# Antibody Fv variants against an Acidobacteriota tetratricopeptide repeat protein

The target is a tetratricopeptide repeat protein from Acidobacteriota.

Target sequence: MATSRIDAFKQMLSGDPDNANVRFGLANEYLKAEQYQEAVEELERYLQLADDEGAAYGMLARALEQLGQRSRAREAYEQGITAAEAHNHPTMAGEYRMTLETEYED

Starting Fv, numbered sequentially along each chain: VH: QVQLVQSGAEVKKPGASVKVSCKASGYTFTDLQFNWMRQAPGQGLEWMGWIKQKIRSIKYADKFQGRVTFTLDTSISTAYMELSRLRSDDTAVYYCARRGDDDDKGLAYWGQGTLVTVSS VL: DVVMTQSPLSLPVTLGQPASISCRSSQSILDKFGYTFLHWYLQKPGQSPQLLIYKVSNRASGVPDRFSGSGSGTDFTLKISRVEAEDVGVYYCMQFLNLLFTFGQGTKLEIK

The two are predicted to dock like this:
Amino acid sequence: MATSRIDAFKQMLSGDPDNANVRFGLANEYLKAEQYQEAVEELERYLQLADDEGAAYGMLARALEQLGQRSRAREAYEQGITAAEAHNHPTMAGEYRMTLETEYED
Amino acid sequence: QVQLVQSGAEVKKPGASVKVSCKASGYTFTDLQFNWMRQAPGQGLEWMGWIKQKIRSIKYADKFQGRVTFTLDTSISTAYMELSRLRSDDTAVYYCARRGDDDDKGLAYWGQGTLVTVSS
Amino acid sequence: DVVMTQSPLSLPVTLGQPASISCRSSQSILDKFGYTFLHWYLQKPGQSPQLLIYKVSNRASGVPDRFSGSGSGTDFTLKISRVEAEDVGVYYCMQFLNLLFTFGQGTKLEIK
């Protein structure tokens, strides 16, 4: 009778597929399970549905880095800066900016 | 074809300033970012810093901090480098460069260079 | 700061002969994700630098397969299997790590 948290979230989505909070929860469970491709898919869907304050962009970028998709990761960090600044999270924006400056060649 | 076109050669006296322009053309760029380098006569390349519009980042190499300023005019896709309090050892060819659209491939596009001569 | 040291600084070569250029960093330039941003540029006489090799071993578009790059950690090598007249110029290695681009001093390749 043990249902994984992933299975529980997927069942919730079958009845409510555009529920942003459930998609974010599912993405977080995929990240805990190191299922980075699945996490990326759910985070991208979440970001289409919600006005994220920046944190989901960082989660997306780090998952993309694990998949070796650095161009997409750079773009996610850039979007994270914009979102974090728009929602008055200057420390978060600064962390993403520093990552881009130190780890991403231009 | 992407091109970076720089302003023409300049002759300056010690203590003056110089402003070199670098215009990007050929493709529509979605992000303006430029690195600046210089090369003294008979010497190697030296990185001076960058300006990156999208993340609002300007970095000056320590050697030039306090004497160099990078700016952008996004309406004409042009970067500027201004170096002040010129000395004779600032005589060099100055280059702008940028990455291509693909990440992590170094500086794919270079301007033709601008000779700045500082002499009394 | 990372210092990049090239050798030799002057490289006279007979046409058709191989050439090898070394680039050594003062510290490992392997980043925390396992990437090495070490690139090679050729500056032909009177021209701007042009990209030859990126990320140690990948040829840039249009670069002939007689050019190859290798190395890891602190020791990197550019090889030309058969030098041609168009290969004359100054070769630079360049690295990116932690906010900084650093060039080697350059290696001048000449036909003797």
């Amino acid at each position: 009778m043990a249902t994984s948290r992933i299975d529980a979230f997927k069942q919730m989505l079958s009845g409510d597929p555009d529920n942003a909070n459930v998609r974010f929860g599912l993405a977080n469970e995929y990240l805990k399970a190191e299922q980075y491709q699945e996490a990326v898919e759910e985070l991208e869907r979440y970001l289409q549905l919600a006005d994220d304050e920046g944190a989901a962009y960082g989660m997306l970028a780090r998952a993309l880095e694990q998949l070796g998709q650095r161009s997409r990761a750079r773009e996610a960090y850039e979007q994270g800066i914009t979102a974090a600044e728009a929602h008055n999270h200057p420390t978060m924006a600064g962390e993403y900016r520093m990552t881009l400056e130190t780890e991403y060649e231009d | 074809q992407v091109q970076l076109v720089q302003s023409g050669a300049e002759v300056k006296k010690p203590g003056a300033s110089v402003k070199v322009s670098c215009k990007a053309s050929g493709y529509t760029f979605t992000d303006l970012q430029f690195n600046w380098m210089r090369q003294a006569p008979g010497q190697g390349l030296e990185w001076m810093g960058w300006i990156k519009q999208k993340i609002r980042s300007i970095k000056y190499a320590d050697k030039f901090q306090g004497r160099v300023t990078f700016t952008l005019d996004t309406s004409i896709s042009t970067a500027y480098m201004e170096l002040s309090r010129l000395r004779s050892d600032d005589t060099a060819v100055y280059y702008c460069a940028r990455r291509g659209d693909d990440d992590d491939k170094g500086l794919a596009y270079w301007g033709q260079g601008t000779l700045v001569t500082v002499s009394s | 700061d990372v210092v990049m040291t090239q050798s030799p600084l002057s490289l006279p070569v007979t046409l058709g002969q191989p050439a090898s250029i070394s680039c050594r960093s003062s510290q490992s330039i392997l980043d925390k994700f396992g990437y090495t941003f070490l690139h090679w540029y050729l500056q032909k006489p009177g021209q701007s630098p042009q990209l030859l090799i990126y990320k140690v071993s990948n040829r840039a578009s249009g670069v002939p397969d007689r050019f190859s790059g290798s190395g890891s950690g602190t020791d990197f090598t550019l090889k030309i299997s058969r030098v041609e007249a168009e290969d004359v110029g100054v070769y630079y290695c360049m690295q990116f790590l932690n906010l900084l681009f650093t060039f080697g001093q350059g290696t001048k390749l000449e036909i003797k």

All structures and changes in binding described here are computed predictions, not measurements.

## Heavy-chain loops CDR-H2 and CDR-H3

Heavy R56I, compared with the starting design, produces far looser predicted binding. In CDR-H2, heavy Arg56 forms a salt bridge with Glu85 on a target helix, although it also lies near the positive charge of target Arg97. Isoleucine cannot make that bridge, and the candidate has no reliable modelled position on the target. The attraction to Glu85 probably outweighs any repulsion from Arg97. The starting design remains the current lead.

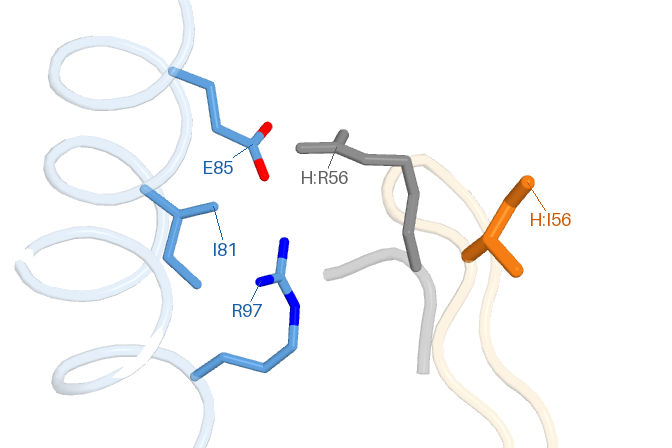
Heavy R56I overlaid on the earlier pose near target Ile81, Glu85 and Arg97, with the old side chain gray, the new one orange and target residues blue. Each close-up shows one of several predicted models, with close polar atoms joined by dashes; the text follows the consensus of the predictions, so the two can differ.

The heavy K105P variant shows far poorer predicted binding and is set aside. Heavy Lys105, in CDR-H3, only grazes target Glu105, so its contacts do not explain why the candidate cannot be placed with confidence. Proline restricts the backbone and may distort the loop, whose neighbouring residues do engage the target.

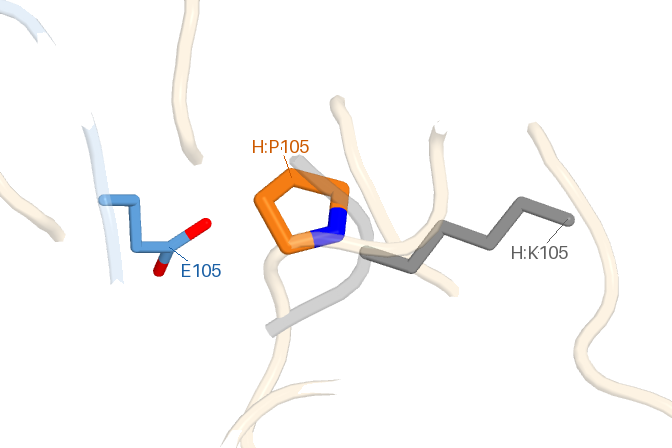
Heavy K105P overlaid on the earlier pose, beside target Glu105.

After heavy I55K, the binder is expected to hold the target far more loosely than the current lead does. Heavy Ile55, in CDR-H2, rests against target Ile81 and Leu100, while its backbone hydrogen-bonds to target Arg97. No convincing complex emerges with lysine, plausibly because a charge is costly to bury on this hydrophobic patch. Isoleucine stays.

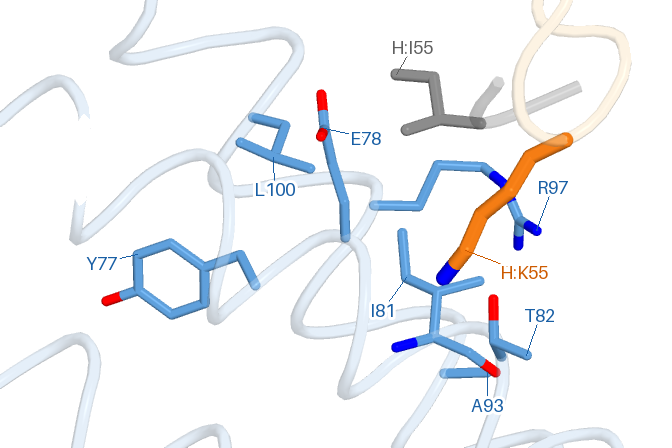
Heavy I55K overlaid on the earlier pose, among target residues including Ile81, Arg97 and Leu100.

## Around the target's acidic tail

Light F101R produces tighter predicted binding than the current lead. In CDR-L3, light Phe101 lies against target Glu105. Arginine forms a salt bridge with that glutamate, leans on target Asp106 and hydrogen-bonds to its backbone. A polar side chain probably suits these charged surroundings better than an aromatic ring, though this comparison cannot separate removing the ring from adding the charge. The mutation is carried forward.

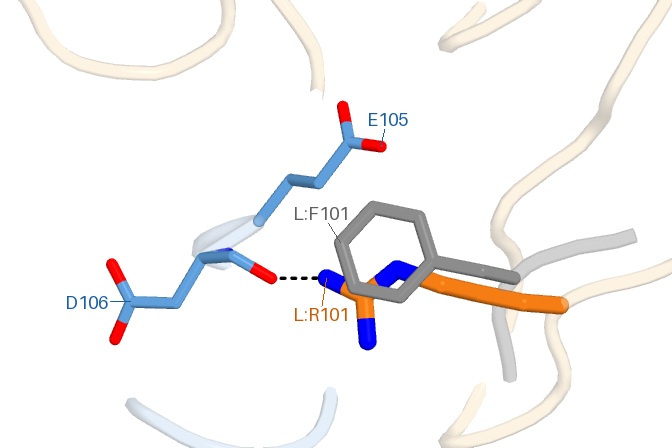
Light F101R beside target Glu105 and Asp106.

The heavy D104N variant shows poorer computed binding and is not kept. Heavy Asp104, in CDR-H3, makes a salt bridge with target Arg70. Asparagine, similar in size but neutral, hydrogen-bonds to the backbone of target Glu105 instead. Packing is also lost between heavy Asp103 and target Ser71, and between light Phe33 and target Glu65. The new hydrogen bond appears to be a poor exchange for the charge pair.

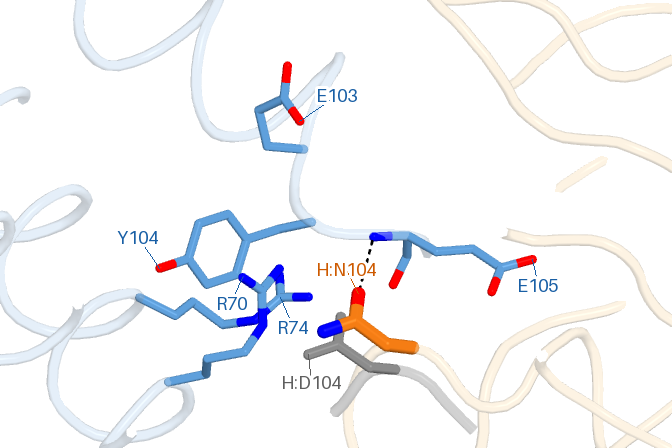
Heavy D104N with target Arg70, Arg74 and Glu103 through Glu105.

After heavy D104K, the modelled binder holds on far more loosely than the current lead does. This mutation puts a positive charge where aspartate pairs with target Arg70, and the bound arrangement becomes uncertain. Turning attraction into repulsion would explain why reversing the charge costs more than neutralising it. Aspartate is retained.

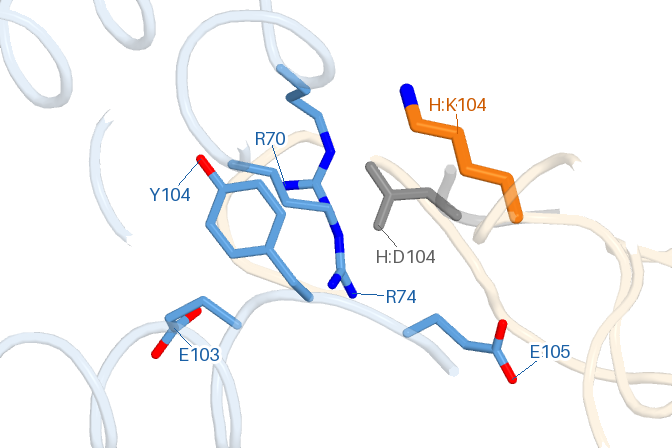
Heavy D104K with target Arg70, Arg74 and Glu103 through Glu105.

Heavy K52N, set against the current lead, gives far looser predicted binding and is dropped. Heavy Lys52 extends from CDR-H2 to lie along target Asp106 and form a salt bridge with it. The asparagine candidate yields no dependable complex, likely because it has neither the reach nor the charge to replace that interaction.

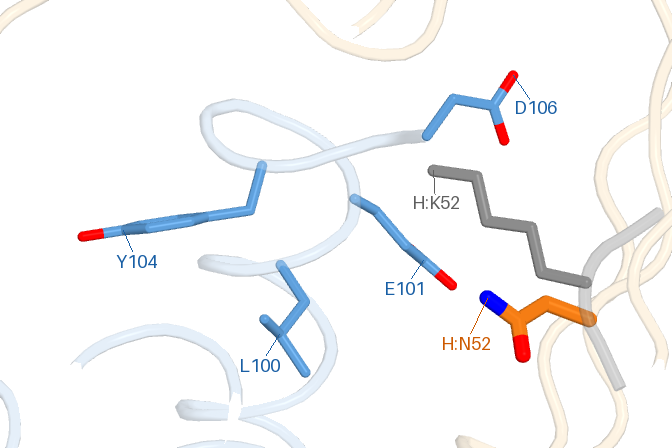
Heavy K52N near target Leu100, Glu101, Tyr104 and Asp106.

## CDR-L3 against target Glu101 and Thr102

The light N98Q variant shows essentially unchanged predicted binding. Light Asn98 makes only glancing contact with target Thr102, and the longer glutamine merely brushes target Glu101 and Thr102. Neither amide seems to contribute much, and the current lead stands.

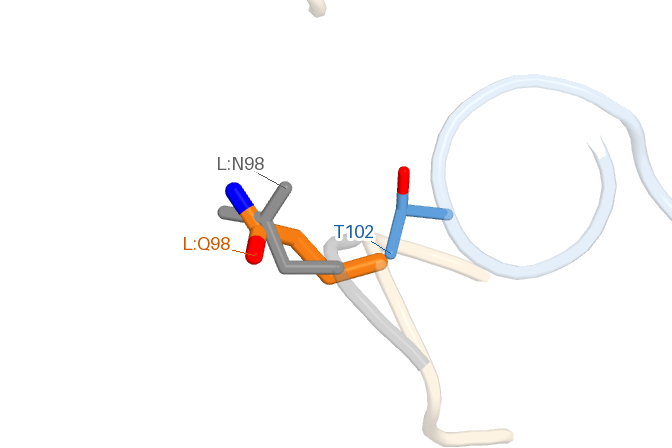
Light N98Q beside target Thr102.

After light L99G, the binder is predicted to hold the target more tightly than the current lead does. Light Leu99 presses against target Glu101 and Thr102, which glycine scarcely reaches. Elsewhere, heavy Ile55 gains packing against target Arg97, and light Arg101 against target Glu105. Removing the bulky side chain, or freeing the backbone, may let the surrounding interface settle more closely. Light L99G joins light F101R in the current lead.

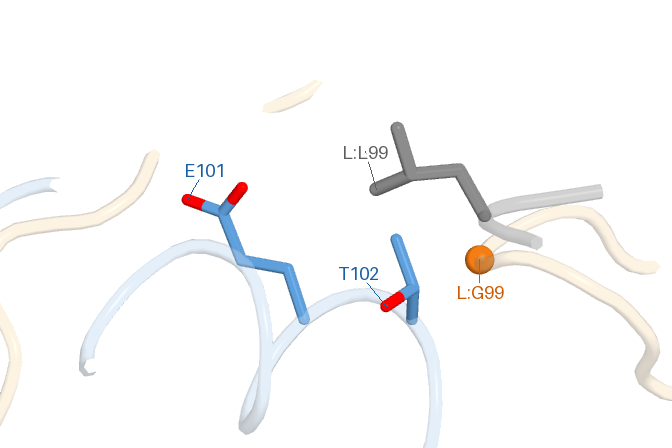
Light L99G facing target Glu101 and Thr102.

Light F96Y produces looser computed binding than the current lead and is left out. Light Phe96 nestles against target Thr102, Tyr104 and Glu105. Tyrosine gives up the packing against Thr102 but keeps the rest, and adds hydrogen bonds to the target backbone at Glu101 and Tyr104. Those bonds may not repay the cost of stripping water from the hydroxyl and making room for it.

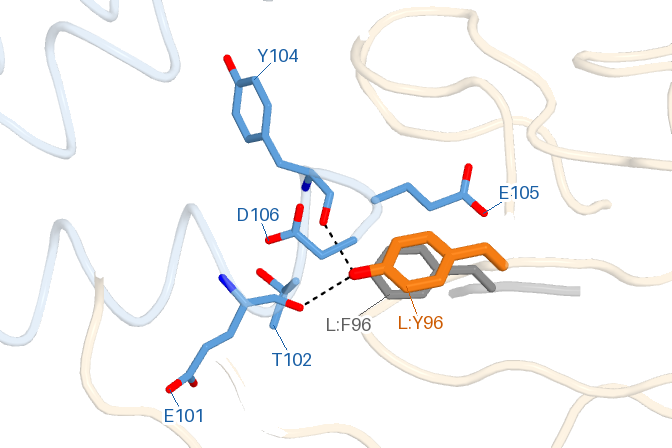
Light F96Y among target Glu101, Thr102 and Tyr104 through Asp106.

## The target's helical face and the adjoining tail

The heavy I55G variant shows far poorer predicted binding and is discarded. Glycine preserves the backbone hydrogen bond to target Arg97 but loses isoleucine's packing against target Ile81, Arg97 and Leu100, and the binder shifts. Heavy Lys52 leaves target Asp106 for salt bridges with target Glu78 and Glu105, while heavy Asn35 loses its hydrogen bond to the Asp106 backbone. The isoleucine side chain thus appears to keep the nearby polar contacts in register.

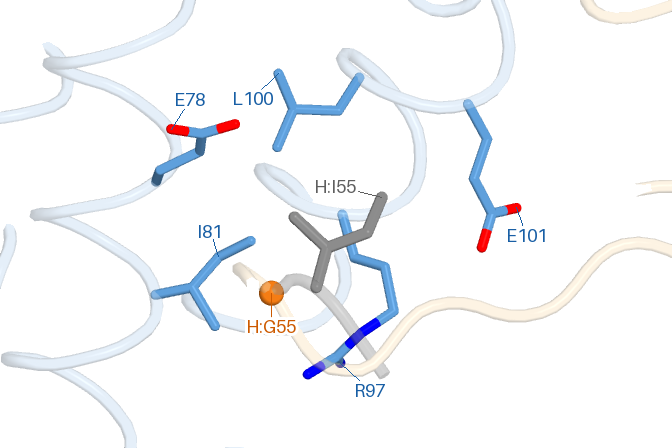
Heavy I55G with target Glu78, Ile81, Arg97, Leu100 and Glu101.

After light Y35F, the binder is expected to hold on about as tightly as the current lead does. Either ring at this CDR-L1 position lies against target Arg70, suggesting that the hydroxyl is dispensable. Heavy Ile55 loses its packing against target Arg97 without an evident penalty. The current lead keeps tyrosine.

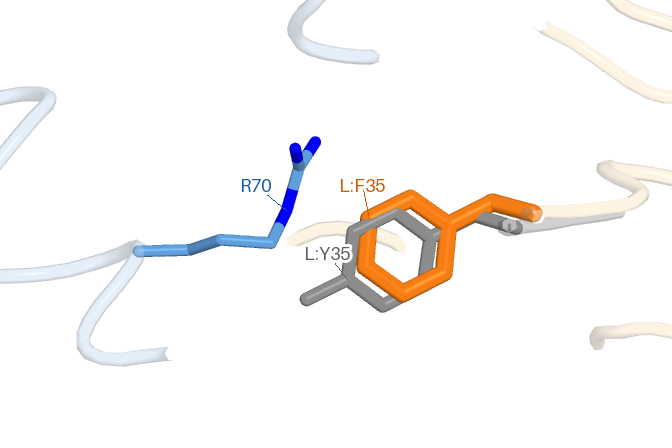
Light Y35F beside target Arg70.

Heavy D104Q, compared with the current lead, produces looser predicted binding and is not adopted. The salt bridge to target Arg70 disappears, and glutamine only skims that residue and target Glu105. Heavy Ile55 also stops packing against target Arg97. In return, heavy Gln33 settles against target Asp106, light Phe37 meets target Glu105, and heavy Asp31 is no longer near the like charge of target Glu78. These gains apparently fail to make up for the missing negative charge.

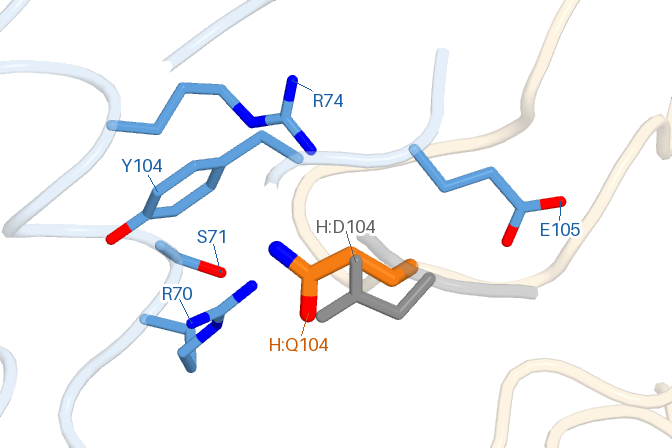
Heavy D104Q with target Arg70, Ser71, Arg74, Tyr104 and Glu105.

The heavy I55Y variant shows far poorer modelled binding, so isoleucine again stays. Tyrosine keeps the packing against target Ile81, Arg97 and Leu100 and the backbone hydrogen bond to Arg97, and it even adds a hydrogen bond to target Asp106. The contacts do not explain the loss. Taken with lysine and glycine, the result suggests that this patch prefers a compact aliphatic shape.

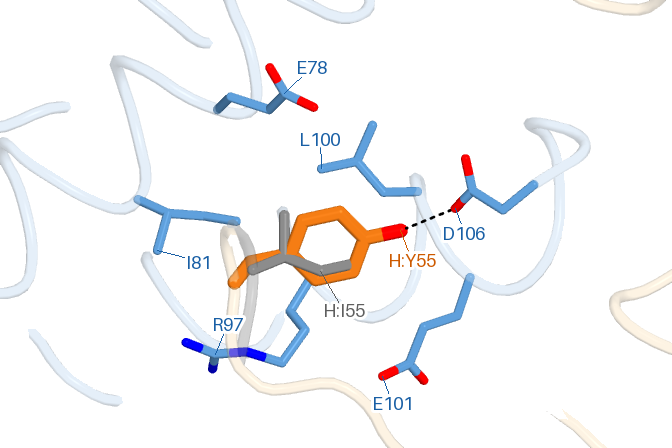
Heavy I55Y among target residues including Ile81, Arg97, Leu100 and Asp106.

After heavy G106S, the predicted hold on the target is far looser than that of the current lead. Heavy Gly106, in CDR-H3, has only marginal contact with target Glu105, yet serine leaves the binder without a well-defined placement. The loop may need a backbone conformation that favors glycine, or there may be no room for a side chain. Glycine is kept.

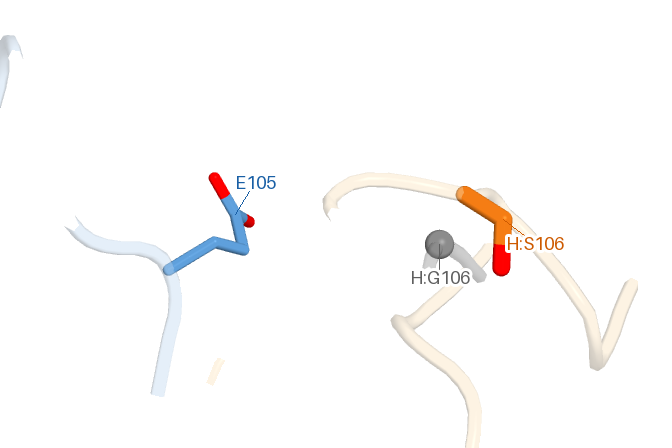
Heavy G106S near target Glu105.

## CDR-L3 and CDR-H1 at the end of the target chain

Light N98K produces predicted binding roughly equivalent to that of the current lead and is not taken forward. Lysine, like asparagine, hardly meets target Thr102. Nearby, light Lys32 loses a salt bridge with target Glu103, and light Asp31 comes close to that same negative charge. The added lysine finds no acidic partner, which may be why it brings no benefit.

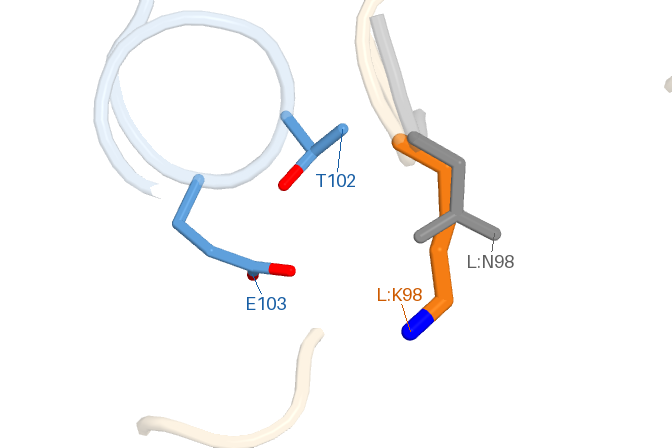
Light N98K near target Thr102 and Glu103.

The heavy Q33S variant shows better predicted binding. In CDR-H1, heavy Gln33 only brushes target Asp106, whereas the smaller serine fits against it. Heavy Lys52 gains hydrogen bonds to the target backbone at Leu100 and Tyr104. On the other hand, light Lys32 loses its salt bridge with target Glu103, and heavy Asp104 approaches the like charge of target Glu105. The shorter side chain may let the target's tail seat well enough to outweigh those costs. This candidate becomes the current lead.

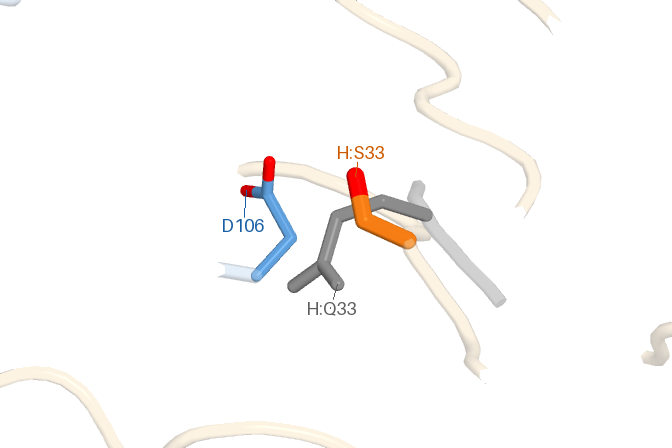
Heavy Q33S beside target Asp106.

After light R101D, the binder is computed to hold the target about as tightly as the current lead does. Light Arg101 lies against target Glu105 and forms a salt bridge with it, while aspartate puts a like charge there. Heavy Asp103 gains a hydrogen bond to the backbone of target Ser71, which may partly compensate. Tolerance of this reversal suggests that the gain from light F101R owes more to replacing phenylalanine with a polar residue than to positive charge. Arginine remains.

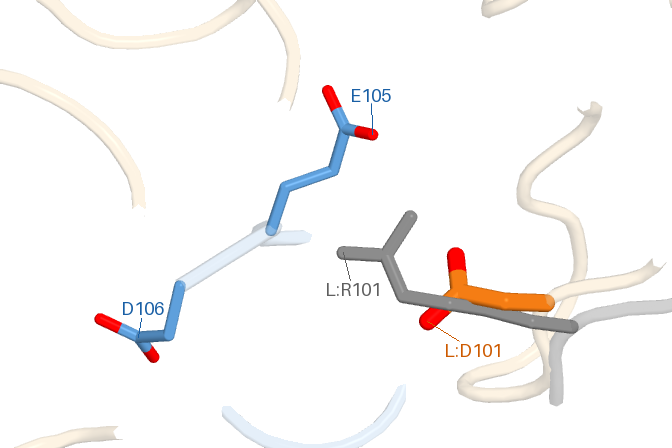
Light R101D beside target Glu105 and Asp106.

## The whole interface

The best design in the series carries heavy Q33S + light L99G + light F101R, and its predicted binding is far better than that of the start. Its interface is modelled with confidence and includes a hydrogen bond between the backbones of light Gly99 and target Thr102.

Final Fv: VH: QVQLVQSGAEVKKPGASVKVSCKASGYTFTDLSFNWMRQAPGQGLEWMGWIKQKIRSIKYADKFQGRVTFTLDTSISTAYMELSRLRSDDTAVYYCARRGDDDDKGLAYWGQGTLVTVSS VL: DVVMTQSPLSLPVTLGQPASISCRSSQSILDKFGYTFLHWYLQKPGQSPQLLIYKVSNRASGVPDRFSGSGSGTDFTLKISRVEAEDVGVYYCMQFLNGLRTFGQGTKLEIK

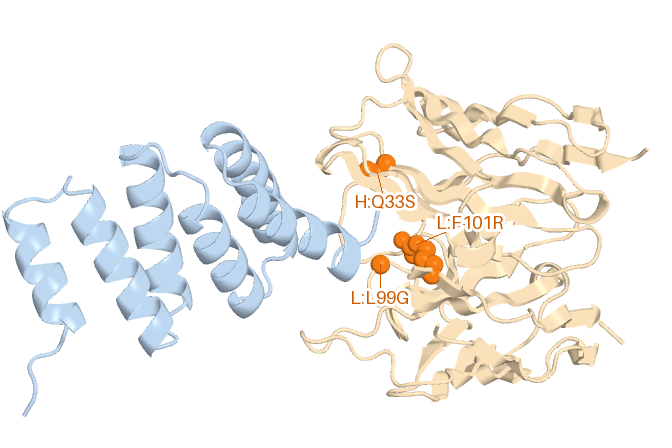
The whole final complex, with the target pale blue, the binder pale orange and the side chains that differ from the start as orange spheres.

Against this target, the predictions favor matched charges around a compact hydrophobic anchor. The anchor is heavy Ile55, resting on target Ile81, Arg97 and Leu100. Positive side chains are favored at heavy 52 and 56, facing target Asp106 and Glu85 respectively, and aspartate at heavy 104, facing target Arg70. The model also pairs heavy Lys54, Arg99 and Asp103 with target Glu78, Asp106 and Arg74, though no candidate tests those positions.

Along the target's tail, the predictions favor small residues at heavy 33 and light 99, phenylalanine at light 96, and a polar side chain of either charge at light 101. Light 98 tolerates glutamine or lysine, and light 35 accepts phenylalanine for tyrosine. The predictions argue against removing the tested heavy-chain charges, putting a charged, aromatic or very small residue at the anchor, introducing proline at heavy 105, or giving heavy Gly106 a side chain. At this site, making room for the tail does more for predicted binding than adding hydrogen bonds through larger side chains.